Biochemist: The target is a GAF domain-containing protein from Paenibacillus: MPAFIQIITGELEALCRATSSDFSALSFAPKHEPRIRWKYAFGNRSERYKQMVVKPGLGPGGLTLRTGKTTRWTDFPAARPGLPMECPLVASELLHAAAAVPITMRETVYGVLLIARRSAEAYADSDIDTLYQHVQTLQSLLEPTL

The starting design is a 71-residue minibinder: MEIDFENLTDEELEAYMEAFLKEAEETGEYDDEDLFDWWFALVDAYFTTTDPDKKAKYYALHLRLVKLLRQ

The predicted pose of the binder on its target:
Amino acid sequence: MPAFIQIITGELEALCRATSSDFSALSFAPKHEPRIRWKYAFGNRSERYKQMVVKPGLGPGGLTLRTGKTTRWTDFPAARPGLPMECPLVASELLHAAAAVPITMRETVYGVLLIARRSAEAYADSDIDTLYQHVQTLQSLLEPTL
Amino acid sequence: MEIDFENLTDEELEAYMEAFLKEAEETGEYDDEDLFDWWFALVDAYFTTTDPDKKAKYYALHLRLVKLLRQ
Repeated sequence: MPAFIQIITGELEALCRATSSDFSALSFAPKHEPRIRWKYAFGNRSERYKQMVVKPGLGPGGLTLRTGKTTRWTDFPAARPGLPMECPLVASELLHAAAAVPITMRETVYGVLLIARRSAEAYADSDIDTLYQHVQTLQSLLEPTL
Repeated sequence: MEIDFENLTDEELEAYMEAFLKEAEETGEYDDEDLFDWWFALVDAYFTTTDPDKKAKYYALHLRLVKLLRQ
């Protein structure tokens, strides 16, 4: 069934174009899945994202998974006294700015949608609005697979 | 090697992780699943400890994991 994968990946590509992003990724798993992995991506440097679990609280995706809320992040060289720990996705894909939103269906979080840049240019409020428009499309595509 | 990542002492974490990193750096061979298990164990230890010497050591180990992953 190449059509479903191509539809999801096509949406990720369109999202990158609409938000001037270098990379996008979607994690999604049925309720009760013990681990949620990055399942789809566009603009990826390698296929290693497929083996990465989204760790709650680590990185932009992990923060959104834990909080159920939008996360915006950018890499500031002088932001903190010590350097923060990186998540594997940010490190492997050389990401320096990101925005992440939850994939919520029937009031439950099933995953995370992430957009990112390899520059440190932060996402604006209008980019977040665009991100949520694409979330609605993705939620409609994913809901029947539950 | 089966490691109980939830019950490691700080000394075990440091010794086992050094052995993993040294082998992986020398051979260029490692399992991604093992790499990510060590990654998450190290993150947990970094944010748990209040000892600044341990934080610095764990951050240095973290940078080695990042370098290995980016190869």

Where do they meet?

Structural biologist: The binder's second and third helices cover a patch of target helices and loops. Target Leu58, Met85, Pro88 and Ala91 offer nonpolar surface, with Arg48, Lys55 and Glu86 supplying charges. Every structure and binding effect here is computed, not measured. Each variant is compared with the reference, the best design so far.

Biochemist: What do the binder mutations Trp39 to Phe and Tyr46 to His do?

Structural biologist: Predicted binding is about the same, so the reference stays. In helix 2, Phe39 still lies against target Cys87 and Pro88, but loses Ala91 and, lacking tryptophan's NH, the hydrogen bond to the Glu86 backbone. His46 keeps touching target Met85. New contacts elsewhere may compensate.

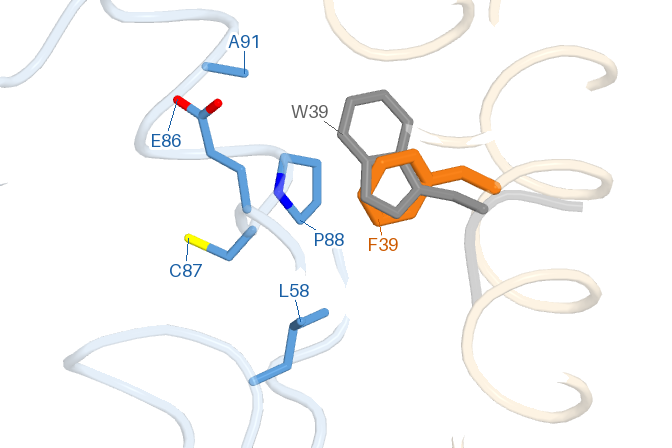
Trp39 to Phe near target Glu86, Cys87, Pro88 and Ala91, with the old side chain gray, the new one orange and target residues blue. In every panel, a dashed line is a polar contact in that particular model; the text counts only contacts that most of the models share.

Biochemist: And Asp44 to Asn with His62 to Tyr?

Structural biologist: That is a much poorer predicted binder. Neutral Asn44 gives up the salt bridge to target Lys55. In helix 3, Tyr62 keeps target Met85 but loses histidine's hydrogen bond to the Glu86 backbone, and binder Arg70 loses its salt bridge to Glu86. Either mutation could be responsible.

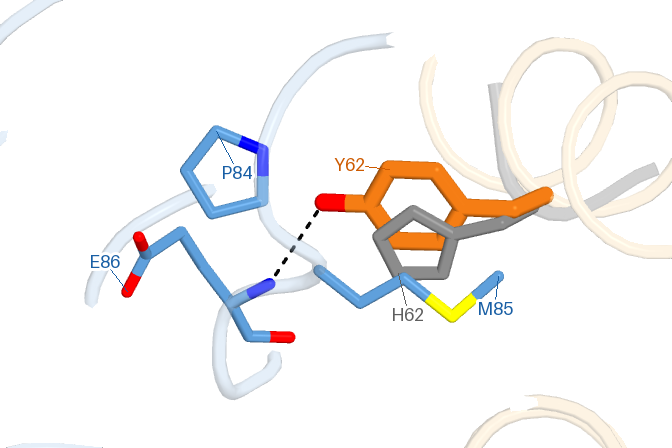
His62 to Tyr beside target Pro84, Met85 and Glu86.

Biochemist: What about Phe40 to Tyr?

Structural biologist: Predicted binding is stronger, and this becomes the reference. The helix 2 ring still nestles among target Val53, Lys55, Leu58 and Pro88, while the added hydroxyl can now hydrogen-bond to the Val53 backbone. Gaining a polar anchor without sacrificing that packing probably explains the improvement.

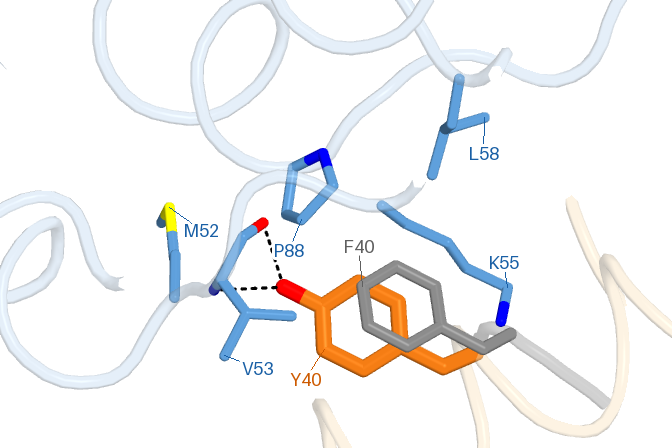
Phe40 to Tyr among target Val53, Lys55, Leu58 and Pro88.

Biochemist: Suppose Tyr40 goes to Phe and Val43 to Met?

Structural biologist: Predicted binding is much weaker. The hydrogen bond to target Val53 disappears. Met43, a helical turn along, touches target Leu58 and Met85 as valine did, but no longer Lys55. The missing hydroxyl likely matters, though the longer methionine may also fit badly.

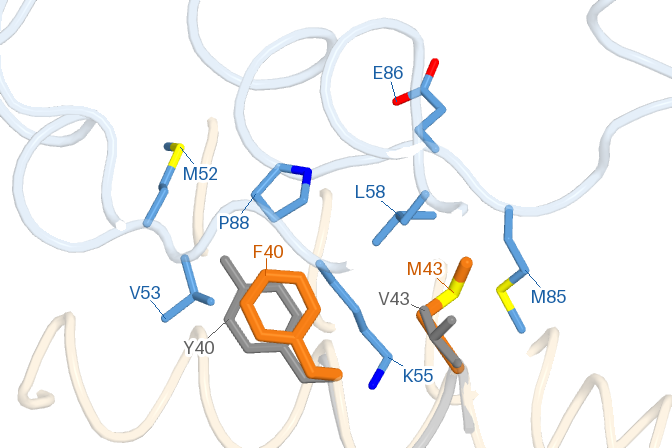
Tyr40 to Phe and Val43 to Met near target Val53, Lys55, Leu58 and Met85.

Biochemist: How does His62 to Phe fare?

Structural biologist: It makes a poorer predicted binder. Phe62 rests on target Leu83, Pro84 and Met85, but its ring cannot hydrogen-bond to the Glu86 backbone. Binder Leu42 and Val43 also lose Met85. Nonpolar contact seems an inadequate substitute for histidine's fit.

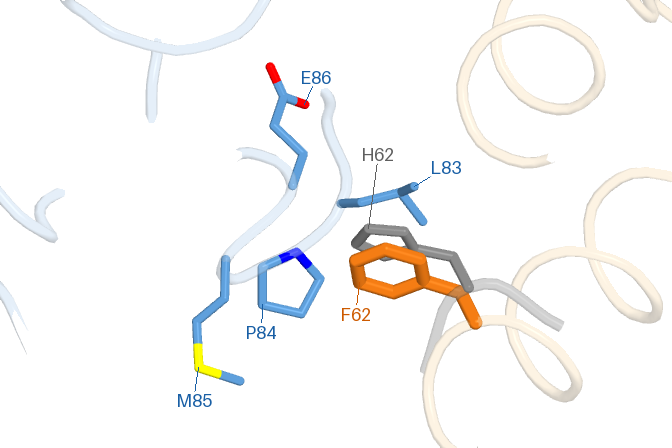
His62 to Phe along target Leu83 to Glu86.

Biochemist: And Tyr59 to Leu with His62 to Met?

Structural biologist: Predicted binding is much weaker. Tyr59, in helix 3, only grazed the target. Both new side chains settle on target Pro84, position 62 loses Met85 and Glu86, and the binder shifts, breaking its Tyr30 hydrogen bond to target Arg48. Losing histidine's anchor may contribute.

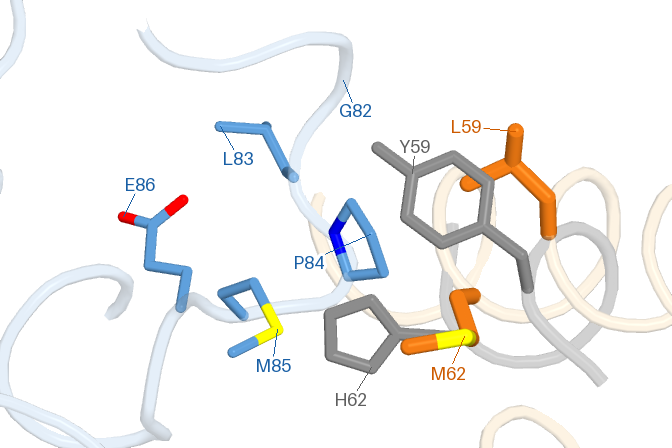
Tyr59 to Leu and His62 to Met beside target Gly82 to Glu86.

Biochemist: What happens with Tyr40 to Asp plus His62 to Phe?

Structural biologist: The result is a far poorer predicted binder. Asp40 forms a salt bridge with target Arg35 but abandons all of tyrosine's contacts, and Phe62 again lacks the backbone hydrogen bond. Phe62 alone cost less, suggesting that the charge pair cannot replace the ring at 40.

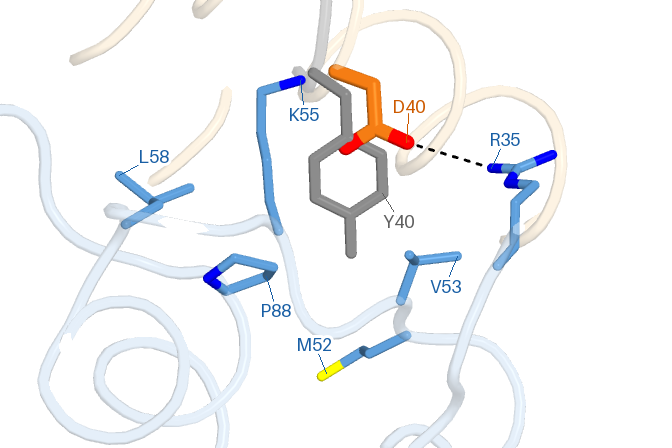
Tyr40 to Asp with target Arg35, Val53, Leu58 and Pro88.

Biochemist: Then Tyr46 to Phe with Val66 to Asn?

Structural biologist: Predicted binding comes out much weaker. Phe46 stays on target Met85 but loses a hydrogen bond that Tyr46 makes to the Leu83 backbone in this reference. In helix 3, Asn66 turns a glancing contact with target Glu86 into a hydrogen bond, while binder Arg70 loses its own to the Ala91 backbone. Neither mutation's share is clear.

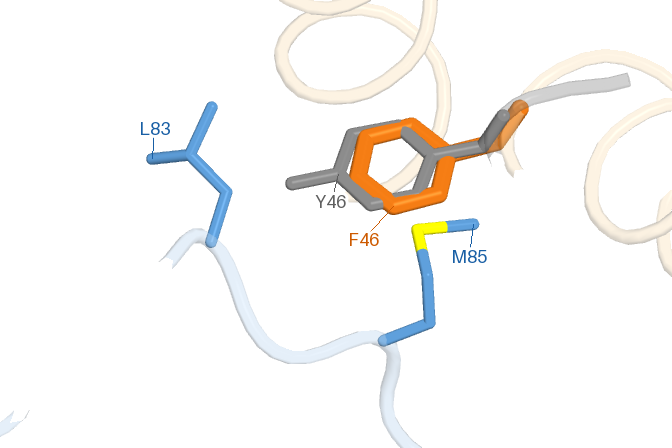
Tyr46 to Phe beside target Leu83 and Met85.

Biochemist: What about Phe36 to Tyr and Asp37 to Asn?

Structural biologist: This variant is a better predicted binder and takes over as the reference. In helix 2, Tyr36 covers target Gln51, Met52 and Pro88 just as phenylalanine did. Asp37 had no lasting contact, and Asn37 merely brushes target Arg35. These contacts don't explain the gain or single out either mutation.

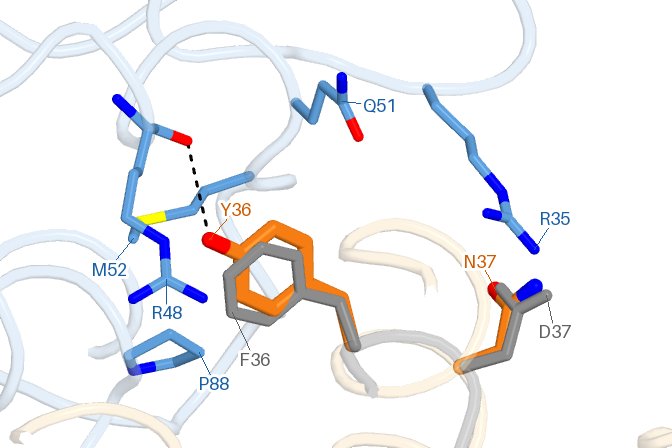
Phe36 to Tyr and Asp37 to Asn near target Arg35, Gln51, Met52 and Pro88.

Biochemist: And Tyr40 to Asn with Phe47 to Gly?

Structural biologist: Predicted binding is weaker. Asn40 retains only target Lys55, and Gly47 has no side chain to reach target Met85 as phenylalanine did. Both strip aromatic surface from helix 2, and glycine may also loosen it.

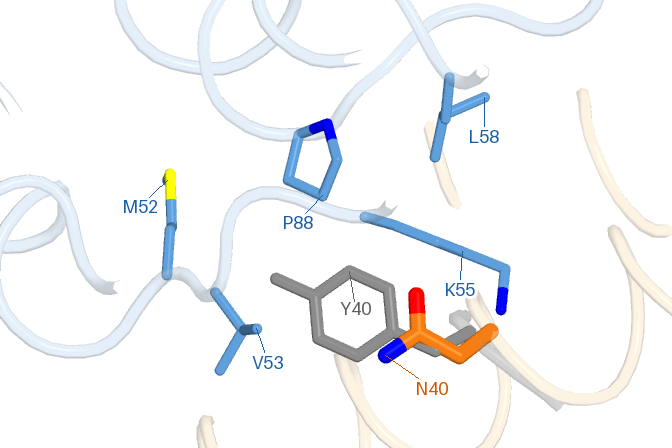
Tyr40 to Asn among target Val53, Lys55, Leu58 and Pro88.

Biochemist: What does Asp32 to Asn do?

Structural biologist: It leaves predicted binding much weaker. Asp32, in helix 2, pairs with target Arg48, whereas the similarly sized but neutral amide finds no stable partner. Binder Tyr30 also lets go of Arg48, and binder His62 of target Glu86. The charge apparently helps seat the whole binder.

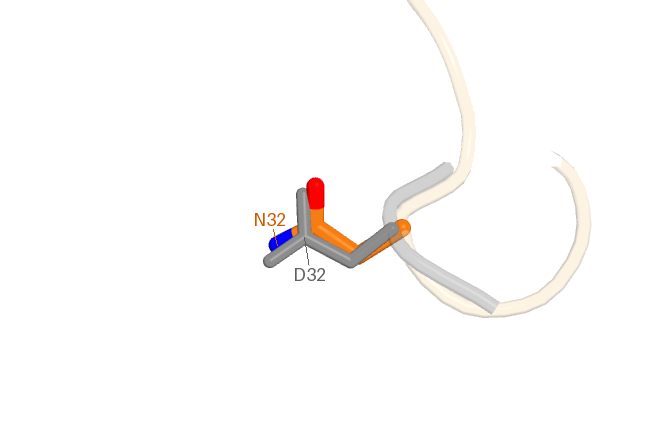
Asp32 to Asn, with the old binder laid onto the new pose and no target residue close enough to draw.

Biochemist: And Tyr46 to His by itself?

Structural biologist: That gives a much poorer predicted binder. Tyr46 lay against target Met85, but the variant cannot be placed reliably, so its contacts are unknown. Histidine was tolerated alongside Phe39 in the starting design, so its effect seems to depend on the surrounding sequence.

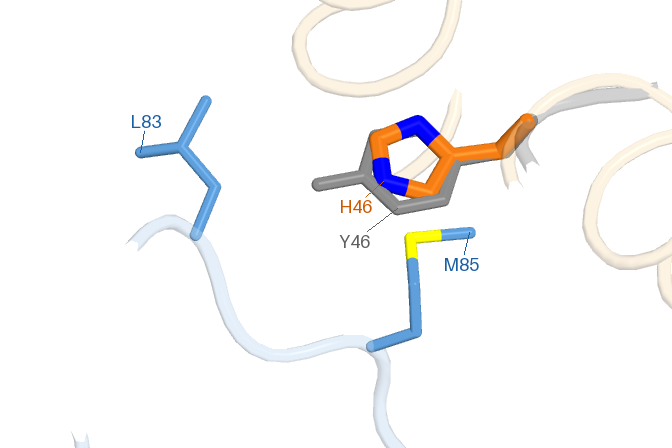
Tyr46 to His near target Leu83 and Met85, with the variant laid onto the earlier design's pose.

Biochemist: How about Asp32 to Asn with Leu42 to Thr?

Structural biologist: Predicted binding is far weaker. Asn32 only skims target Arg48 and Gln51, without a salt bridge. In helix 2, Thr42 grazes target Met85, where leucine had no consistent contact in this reference. Asn32 alone was very costly, so it could account for the drop.

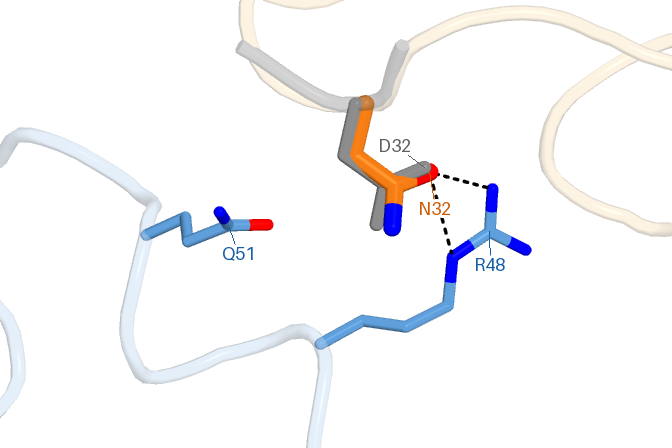
Asp32 to Asn beside target Arg48 and Gln51.

Biochemist: What of Tyr40 to Asn alone?

Structural biologist: It is a much poorer predicted binder, with no trustworthy placement on the target. Asparagine is presumably too small and polar to replace the ring between target Val53, Leu58 and Pro88. Why it cost less alongside Gly47 is unexplained.

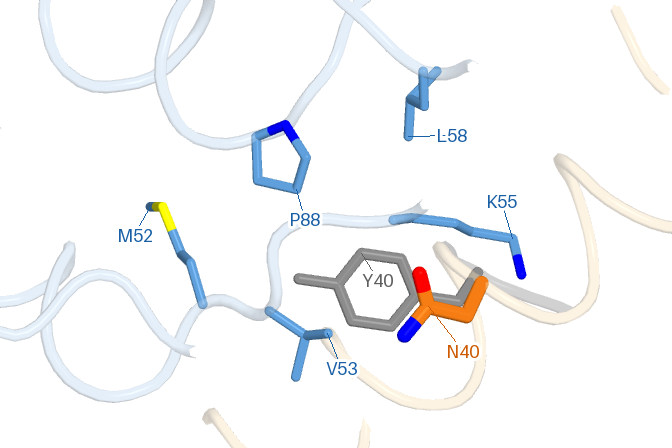
Tyr40 to Asn near target Val53, Leu58 and Pro88, with the variant laid onto the earlier design's pose.

Biochemist: And Tyr59 to Glu?

Structural biologist: Predicted binding is essentially unchanged, and the reference stands. Tyr59 rests on target Met85 in this reference, while Glu59 only just reaches Leu83 and Met85. Tolerance of so different a side chain suggests a peripheral position.

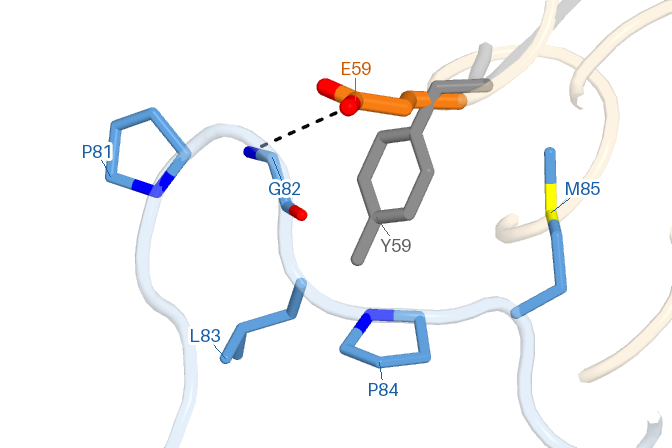
Tyr59 to Glu alongside target Pro81 to Met85.

Biochemist: What about Tyr46 to Ile?

Structural biologist: Predicted binding is much weaker. The binding arrangement becomes too uncertain to say what replaces tyrosine's contact with target Met85. Isoleucine is nonpolar but branched, so hydrophobicity alone seems insufficient here.

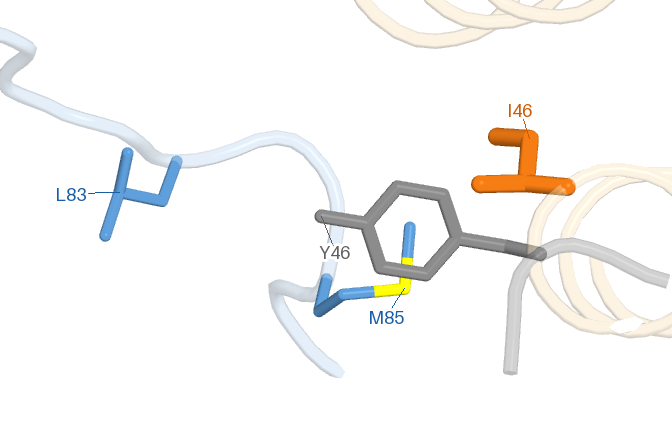
Tyr46 to Ile near target Leu83 and Met85, with the variant laid onto the earlier design's pose.

Biochemist: And Asp32 to Val with His62 to Tyr?

Structural biologist: The pair makes a poorer predicted binder. Val32 trades the salt bridge with target Arg48 for contact with Gln51. Tyr62 keeps target Met85 and, this time, the Glu86 backbone hydrogen bond, but binder Arg70 loses its salt bridge to Glu86. The lost charge pairs are plausible causes.

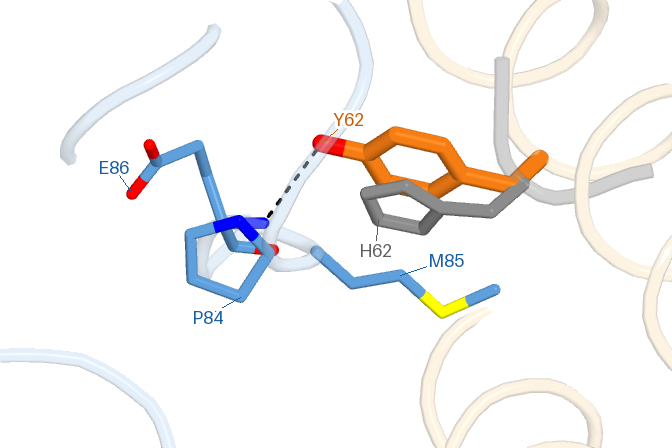
His62 to Tyr next to target Pro84, Met85 and Glu86.

Biochemist: What do Val43 to Ser and Thr48 to Ser do?

Structural biologist: Predicted binding is stronger, making this the reference. Ser43 keeps target Leu58 but gives up Met85, while position 48, also in helix 2, has no persistent target contact before or after. Binder Val66 and Leu69 gain contact with target Ala91. A smaller residue at 43 may let the helices settle, but neither mutation is tested alone.

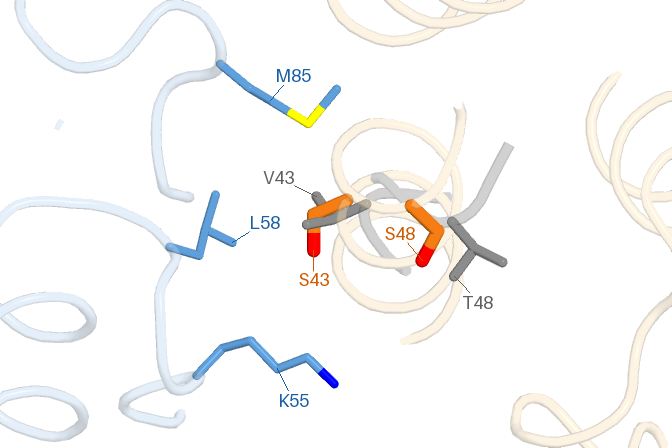
Val43 to Ser and Thr48 to Ser, with target Lys55, Leu58 and Met85.

Biochemist: Which design is best overall?

Structural biologist: That last variant, a far better predicted binder than the start, with a confidently modelled interface. It carries Tyr36, Asn37, Tyr40, Ser43 and Ser48, with Asn37 now hydrogen-bonded to target Arg35.

Its sequence is: MEIDFENLTDEELEAYMEAFLKEAEETGEYDDEDLYNWWYALSDAYFSTTDPDKKAKYYALHLRLVKLLRQ

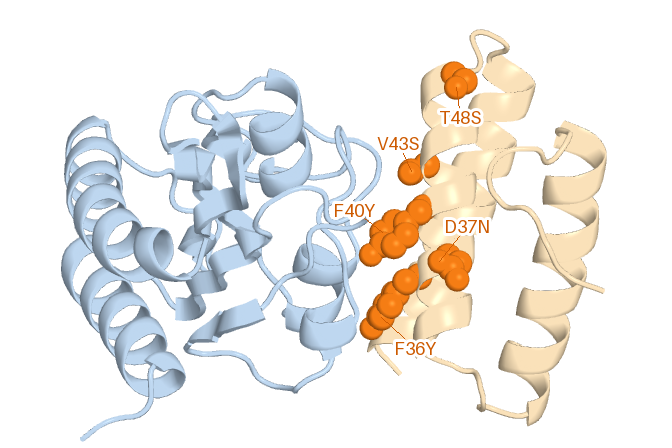
The final complex, with the target pale blue, the binder pale orange and side chains that differ from the start as orange spheres.

Biochemist: So what does this target want from a binder?

Structural biologist: The predictions favor aromatic rings on its nonpolar patch, backed by polar anchors. Single mutations make the clearest case for four binder residues: Tyr40 to cover target Leu58 and Pro88 and bond to the Val53 backbone, acidic Asp32 for target Arg48, Tyr46 against target Met85, and His62 for the target Glu86 backbone.

The best model also places binder Tyr36 and Trp39 on target Pro88, binder Leu69 on target Ala91, and binder Asp44 and Arg70 opposite target Lys55 and Glu86, though their individual worth is not isolated. Position 43 accepts a small side chain, and 59 tolerates an acid. The predictions argue against neutralizing Asp32, putting a small polar residue at 40, replacing Tyr46 with His or Ile alone, or trading His62 for a nonpolar side chain.